# Designing a minibinder for 4-carboxymuconolactone decarboxylase

The target is 4-carboxymuconolactone decarboxylase from Actinomycetes.

Target sequence: MSDRPQDPRHRRGLELMNEIDPADGQRKLDDFAGIAPDLGRFLIEFVFADIYSRSVLSLRERQFVRLSALAAMGIGDAPMRANINSALNVGLAASDIAETFIQCLPYAGFPRVINAMEQLKAIVEERSGQG

Starting binder sequence: MSEESLRRIREALEALAEAAKKGEPIKFTPPIRYGALFLKHEGIRFVALISADDPNLFALFVYDEKGNKIASYKGLTIDEAVERIDKIAAEQ

Co-folded model of the target and the binder:
Amino acid sequence: MSDRPQDPRHRRGLELMNEIDPADGQRKLDDFAGIAPDLGRFLIEFVFADIYSRSVLSLRERQFVRLSALAAMGIGDAPMRANINSALNVGLAASDIAETFIQCLPYAGFPRVINAMEQLKAIVEERSGQG
Amino acid sequence: MSEESLRRIREALEALAEAAKKGEPIKFTPPIRYGALFLKHEGIRFVALISADDPNLFALFVYDEKGNKIASYKGLTIDEAVERIDKIAAEQ
Repeated sequence: MSDRPQDPRHRRGLELMNEIDPADGQRKLDDFAGIAPDLGRFLIEFVFADIYSRSVLSLRERQFVRLSALAAMGIGDAPMRANINSALNVGLAASDIAETFIQCLPYAGFPRVINAMEQLKAIVEERSGQG
Repeated sequence: MSEESLRRIREALEALAEAAKKGEPIKFTPPIRYGALFLKHEGIRFVALISADDPNLFALFVYDEKGNKIASYKGLTIDEAVERIDKIAAEQ
């Protein structure tokens, strides 16, 4: 599989991925490289270069949207924790994230919100050394 | 890092720069993938790529095994990128 260091869009996507989701992004690229490298390229170019580069919403506001969408979808525990961790690294407080999940209750219901909240608790405990 | 490892890192960065200058894609050839160098050394992860802003320069991102950012640099020449990788690897 070939890749595109000559493409400014691709390079921009890589820079943004490593600024926003370094650990999870790199792990996904590792996982995809041997089986579906185009999926890794779509992550770099579409998700980061095309979407996260847009200016109408701040990076902080984008985390609220991202976390809400993922909580409402009921994504798996590990992906939820990865996204919570990225939001914390971007500068959201744990209380910002908790409020985001609470705001999802009218639309996603208690089971999905409780699961998301449990992932937030796990990350907070991990960062405080209480795990 | 060993002199051989640093030589291989330099060669990879030179290949990235050459491909970028020629406007050509580059093959996934470890440690190169996705148009960047991805290197792991003793629990440290390095990502070096041609800078989005200037195709003659590199950006370098450095993370620990848990994914915490150790450092990030932009605007590096090849010599500077190799030197910083070597220094950071030695500090661990």

All structures and changes in binding described here are computed predictions, not measurements.

## The second strand and the first helix

The first variant, Ile50Val, has higher predicted affinity than the starting design. Ile50, on the binder's second strand, packs against target Arg11. Valine keeps that contact and gains a backbone hydrogen bond to the arginine, perhaps because the shorter side chain lets the strand settle closer. This variant becomes the running best.

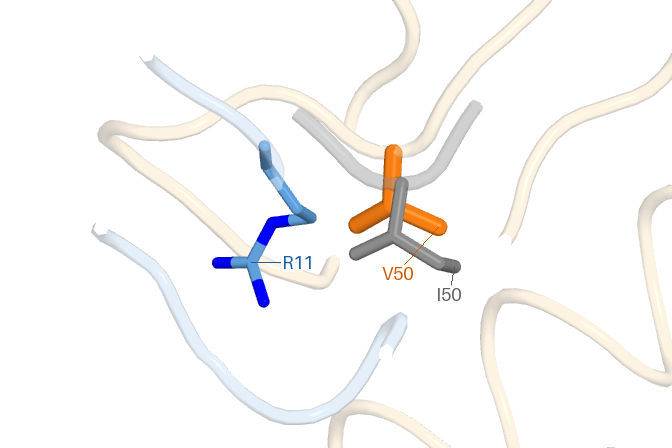
Ile50Val beside target Arg11, with the old side chain in gray, the new one in orange and the target in blue. These views use one predicted model apiece and draw its polar contacts as dashes; a bond that most other predictions lack is treated as absent in the text.

Next door, Leu49Phe lowers predicted affinity. The leucine lies against target Arg11, Leu14 and Glu15, whereas the phenylalanine meets Asn18 and Glu19. Binder Phe38 also loses target Leu29, and binder Phe61 loses Glu15. In this setting the larger ring seems to shift the binder, so leucine stays.

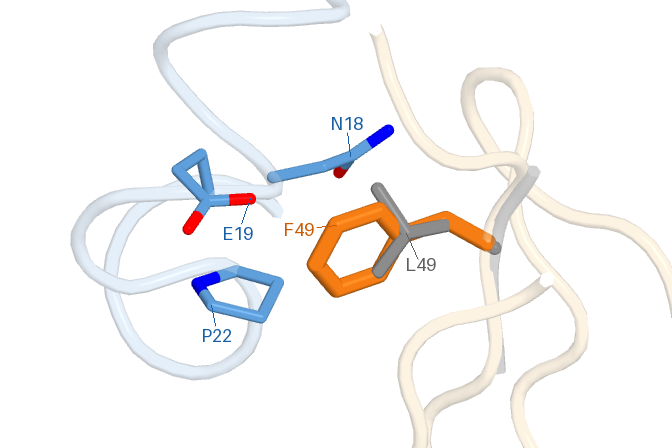
Leu49Phe with target Asn18, Glu19 and Pro22, the old binder laid onto the new pose.

With Leu16Phe, predicted affinity is far lower. Leu16, in the binder's first helix, packs against Pro5 in the target's N-terminal tail. The variant cannot be placed reliably on the target, so its contacts offer no explanation, although a rigid ring may simply fit badly here.

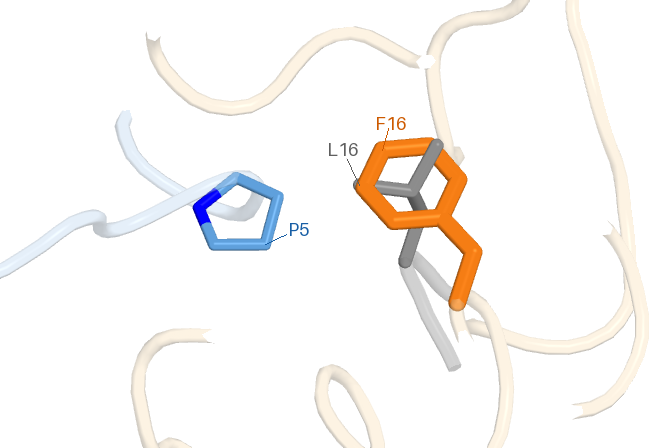
Leu16Phe near target Pro5.

Ala52Leu leaves predicted affinity about the same. In the loop after the second strand, alanine touches target Arg11 and Arg12, and its backbone hydrogen-bonds to Glu15. Leucine instead packs on Gln6, Pro8 and Arg11, with a backbone bond to Gln6. Contacts with the tail rearrange and binder Val50 loses Arg11, so gains and losses appear to cancel. Alanine is retained.

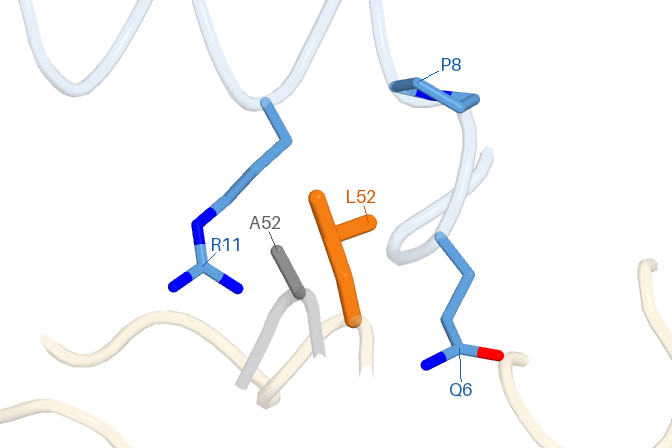
Ala52Leu with target Gln6, Pro8 and Arg11, the old binder laid onto the new pose.

Predicted affinity drops sharply for Ile26Gln + Ala52Asp. In the running best, loop residue Ile26 packs on target Pro5 and pairs its backbone with Asp3, while Ala52 sits by Arg11, Arg12 and Glu15. The variant yields no dependable model of the complex. Glutamine may spoil a nonpolar contact, or aspartate may be repelled by Glu15, but the two effects cannot be separated.

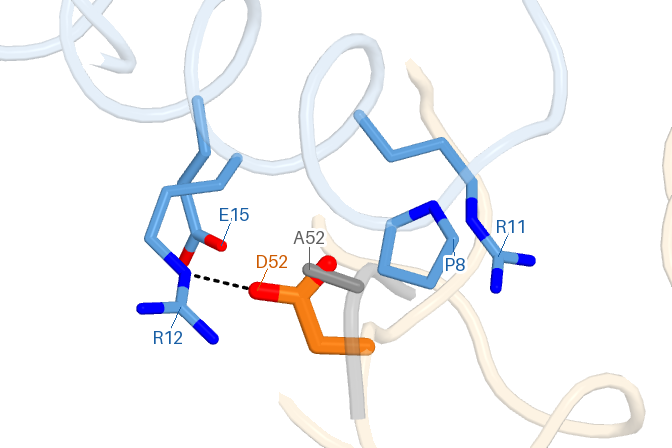
Ala52Asp among target Pro8, Arg11, Arg12 and Glu15.

Val50Ala gives lower predicted affinity. Alanine preserves the backbone hydrogen bond to target Arg11 but no longer packs against it, and binder Leu16 loses target Pro5. Taken with the isoleucine result, this suggests that position 50 needs a compact side chain that still reaches the arginine.

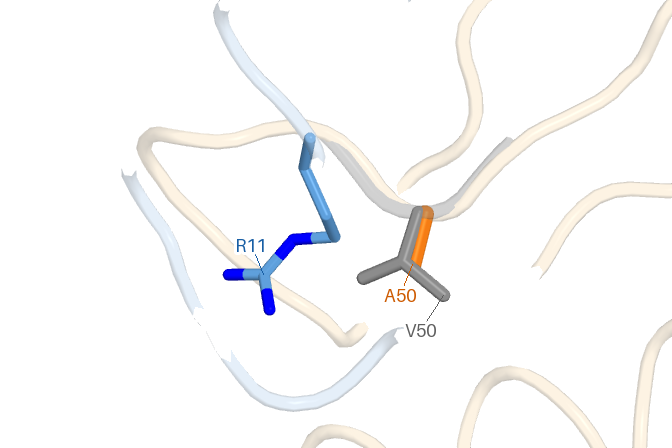
Val50Ala beside target Arg11.

## The face toward target Gln26 and Leu29

Phe38Ser raises predicted affinity. Phe38, on the binder's first strand, packs against target Leu29, while serine only grazes Gln26. Other binder residues take up the surface: Arg33 now hydrogen-bonds to Gln26 and packs on Leu29, and Arg45 packs on Gln26. The ring may have been obstructing these arginines, and their gains seem to outweigh the contacts lost at target Arg11 and Glu15. Ser38 joins Val50 in the running best.

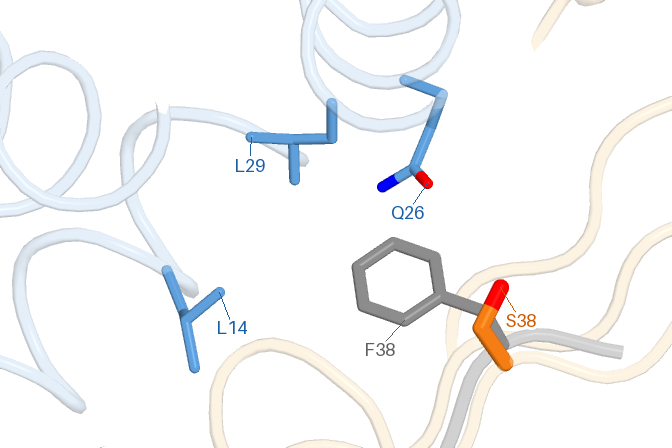
Phe38Ser with target Leu14, Gln26 and Leu29.

For Tyr34Trp + Phe61Tyr, predicted affinity is much lower. Loop residue Tyr34 nestles among target Leu29, Ala33, Pro37, Gly40 and Ile44, and its backbone bonds to His10. Tryptophan retains only Leu29, as though too large for the pocket. On the third strand, Phe61 packs against target Asn18 and Glu19, but tyrosine makes no lasting contact. Both sites suffer, so neither substitution can take the blame alone.

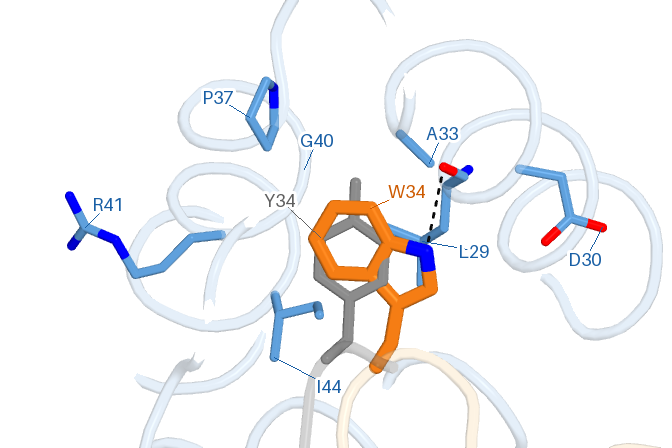
Tyr34Trp with target Leu29, Asp30, Ala33, Pro37, Gly40, Arg41 and Ile44.

Ala20Tyr + Phe61Thr also has lower predicted affinity. In the first helix, tyrosine packs against target Pro5, Gln6 and Arg11, which alanine only brushes. Threonine, however, gives up the phenylalanine's hold on Asn18 and Glu19, and binder Leu49 loses target Glu15. One plausible reading is that extra contact near the tail cannot repay lost packing on the target helix.

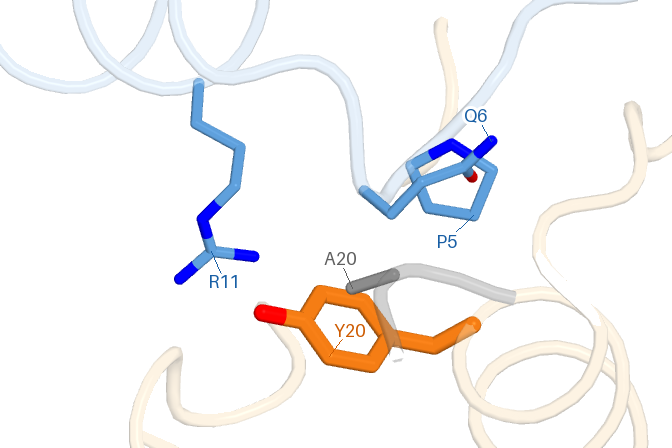
Ala20Tyr against target Pro5, Gln6 and Arg11.

Leu49Phe, now in the presence of Ser38, makes little difference to predicted affinity. This time the ring stays where leucine sits, on target Leu14 and Glu15. Binder Tyr34 gains target Arg41 and binder Val47 gains Gln26, while Leu16 and Ile26 lose contacts with the target's tail. The substitution is not adopted, but its cost evidently depends on the surrounding sequence.

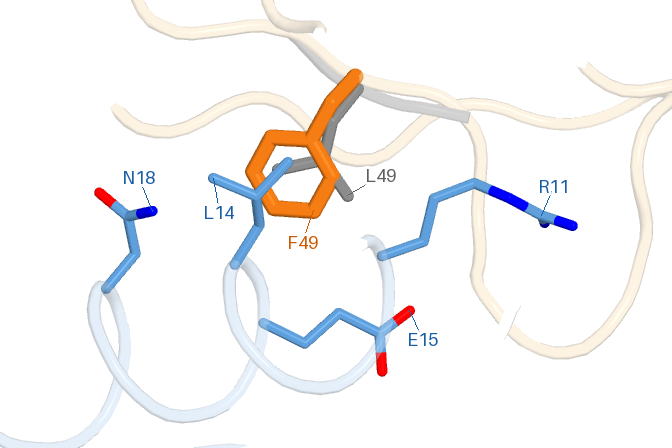
Leu49Phe with target Arg11, Leu14, Glu15 and Asn18.

Predicted affinity is likewise essentially unchanged by Leu16Gln + Arg45Asn. Glutamine trades leucine's packing on target Pro5 for a hydrogen bond to Gln6, and the tail finds different backbone partners. On the second strand, asparagine loses the arginine's packing on target Gln26 and its salt bridge to Asp30. Either these contacts matter little or the changes offset each other. Neither substitution is kept.

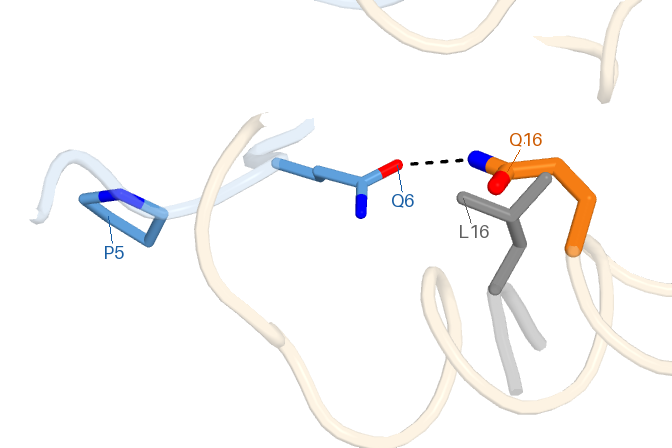
Leu16Gln near target Pro5 and Gln6.

Arg33Tyr brings a large fall in predicted affinity. The arginine, in a binder loop, hydrogen-bonds to target Gln26, packs on Leu29 and forms a salt bridge with Asp30. Tyrosine merely rests against target Asp30 and Ala33, and binder contacts with Met1 and Pro5 in the tail disappear. A stiff ring may disturb this loop, which also carries Tyr34.

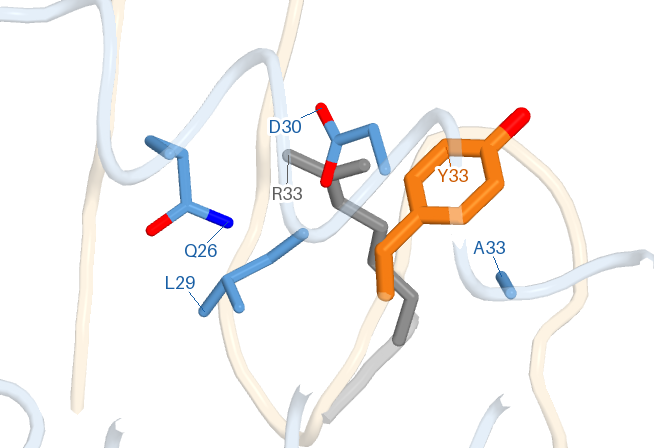
Arg33Tyr with target Gln26, Leu29, Asp30 and Ala33.

## The sheet and its adjoining loops

Predicted affinity is higher with Leu49Phe + Tyr63Thr. Phe49 again takes over leucine's contacts with target Leu14 and Glu15. On the third strand, Tyr63 hydrogen-bonds to target Asn18 and packs on Pro22 and Gln26, whereas threonine keeps only Pro22. Binder Ser38 now hydrogen-bonds to Gln26 and Val47 packs against it, though some tail contacts are lost. Because Leu49Phe alone is neutral in this background, the gain points to Thr63 or to the pairing, perhaps through relief of crowding around Gln26. Both substitutions enter the running best.

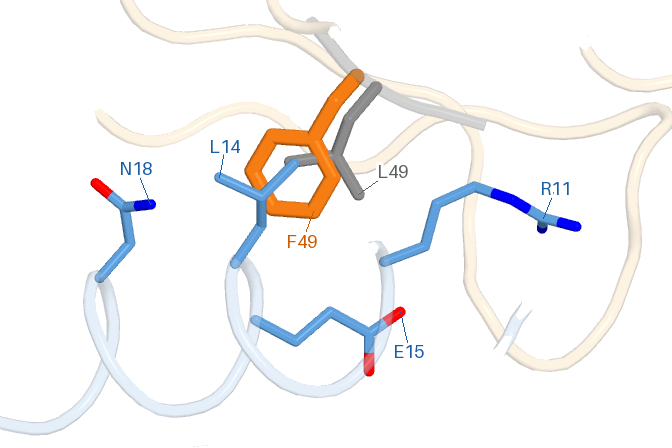
Leu49Phe, part of the double substitution, with target Arg11, Leu14, Glu15 and Asn18.

Gly67Phe results in lower predicted affinity. This loop glycine only skims target Ala23, Asn85 and Asn89. Phenylalanine packs on Ala23 and Arg27 and makes a backbone hydrogen bond to Asn89, but the bond from binder Ser38 to target Gln26 is lost. That loss, or strain in a turn suited to glycine, could outweigh the added contacts.

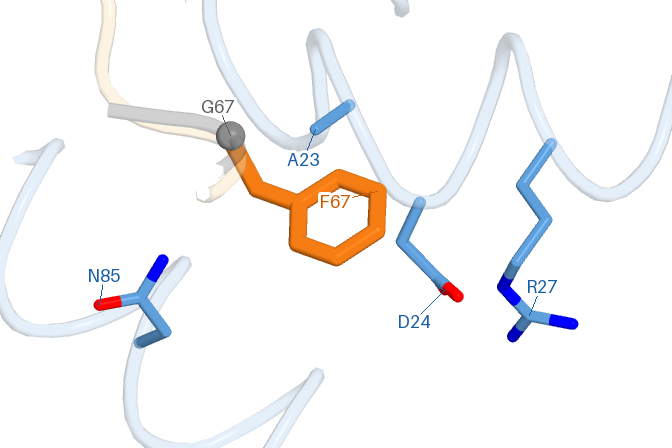
Gly67Phe with target Ala23, Asp24, Arg27 and Asn85.

Val50Pro has no appreciable effect on predicted affinity. Proline packs on target Arg11 as valine does, and makes a backbone hydrogen bond that valine lacks in the current model. Its similar size fits the idea that this site favors a compact nonpolar group. Valine remains.

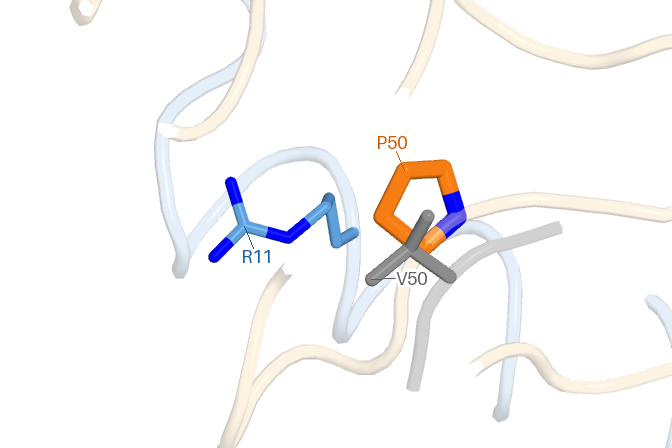
Val50Pro beside target Arg11.

Val50Pro + Ser72Lys is also level with the running best in predicted affinity. Proline behaves as before at target Arg11. On the fourth strand, Ser72 has no stable target contact, and lysine only just reaches target Glu19, probably too loosely for the opposite charges to help. The pair is set aside.

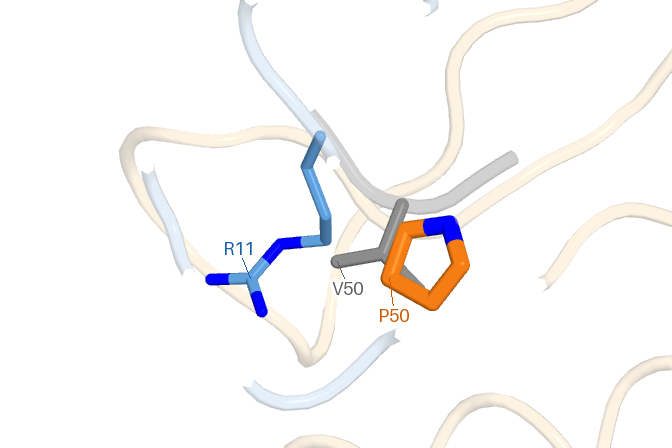
Val50Pro, from the variant that also carries Ser72Lys, beside target Arg11.

With Arg33Glu, predicted affinity stays about the same. Glutamate gives up the arginine's contacts with target Gln26 and Leu29 and replaces the salt bridge to Asp30 with neighboring negative charges. Binder Ser38 also loses its bond to Gln26. The contacts do not explain this tolerance, but it suggests that the penalty for tyrosine here comes from its shape more than from the missing salt bridge. Arg33 is kept.

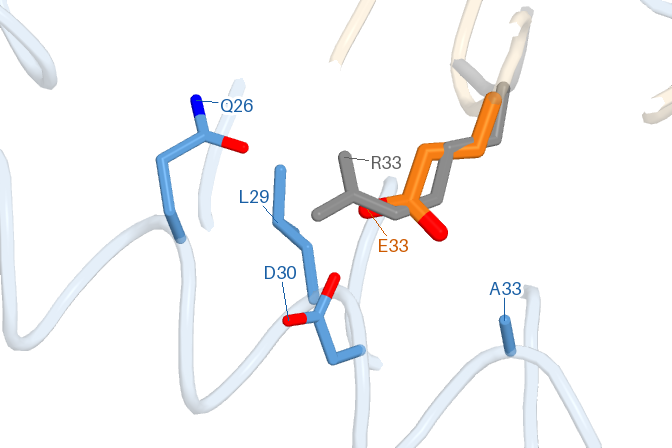
Arg33Glu with target Gln26, Leu29, Asp30 and Ala33.

Tyr34Ala reduces predicted affinity and is not carried forward. The tyrosine packs against target Leu29, Pro37, Gly40, Arg41 and Ile44 and hydrogen-bonds to the backbone of Pro37. Alanine keeps only the bond from its own backbone to target His10. Since this substitution is made alone, it supports the view that filling the pocket matters.

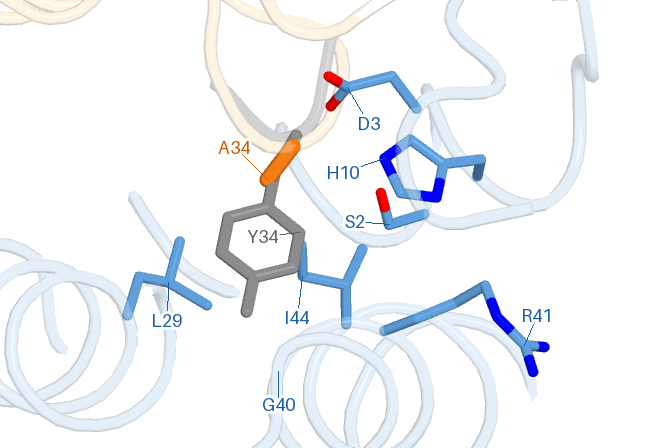
Tyr34Ala with target Ser2, Asp3, His10, Leu29, Gly40, Arg41 and Ile44.

Predicted affinity is little changed by Lys69His + Ser72Lys. Loop residue Lys69 hardly reaches target Asn89, while histidine packs on Glu19 and Pro22 and hydrogen-bonds to the backbone of Asn18. Lys72, unlike serine, forms a salt bridge with Glu19. These gains may be offset by binder Ala52 losing its bond to target Glu15, or may add little because binder Lys74 already pairs with Glu19. The running best stands.

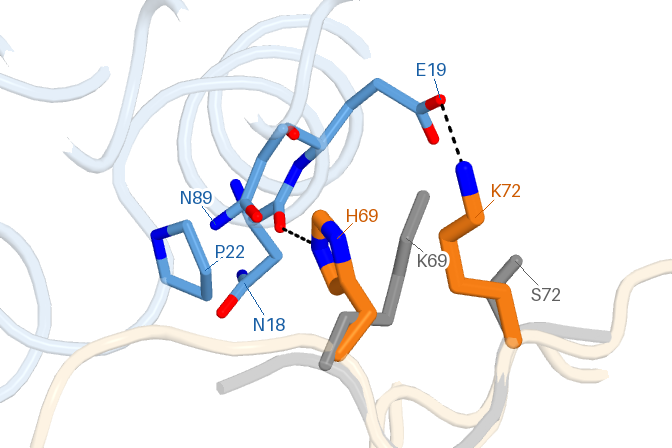
Lys69His + Ser72Lys with target Asn18, Glu19, Pro22 and Asn89.

## What the target asks of a binder

The best design overall is Phe38Ser + Leu49Phe + Ile50Val + Tyr63Thr. It has a confidently modelled interface and far higher predicted affinity than the starting design.

Final binder sequence: MSEESLRRIREALEALAEAAKKGEPIKFTPPIRYGALSLKHEGIRFVAFVSADDPNLFALFVTDEKGNKIASYKGLTIDEAVERIDKIAAEQ

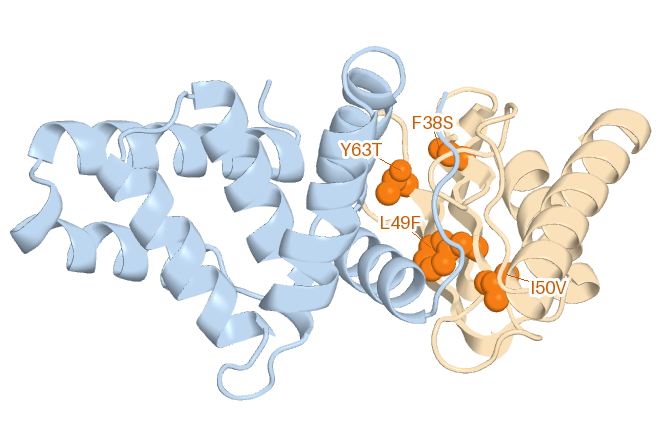
The final complex, with the target in pale blue, the binder in pale orange and side chains that differ from the start as orange spheres.

The predictions favor a binder that lays nonpolar side chains along the target helix from Arg11 to Glu19. Binder position 50 suits valine or proline against Arg11, and position 49 takes leucine or, depending on its surroundings, phenylalanine against Leu14 and Glu15. Phe61, which covers Asn18 and Glu19, seems worth preserving, although it is only replaced alongside other substitutions. Tyr34 provides another anchor, in the pocket between target Leu29 and Ile44.

Near target Pro22 and Gln26, the models prefer small polar side chains to aromatic rings: serine at binder position 38 and, at least with Phe49, threonine at 63. Charge pairing appears less decisive, since a salt bridge to target Asp30 can be lost, or one to Glu19 added, with little predicted effect. Contacts with the target's tail shift readily and are a poor guide.

The predictions argue against phenylalanine at binder positions 16 and 67, tyrosine at 33, and trimming 34 or 50 to alanine. They favor side chains sized to their sites over added bulk, even when that bulk touches more of the target.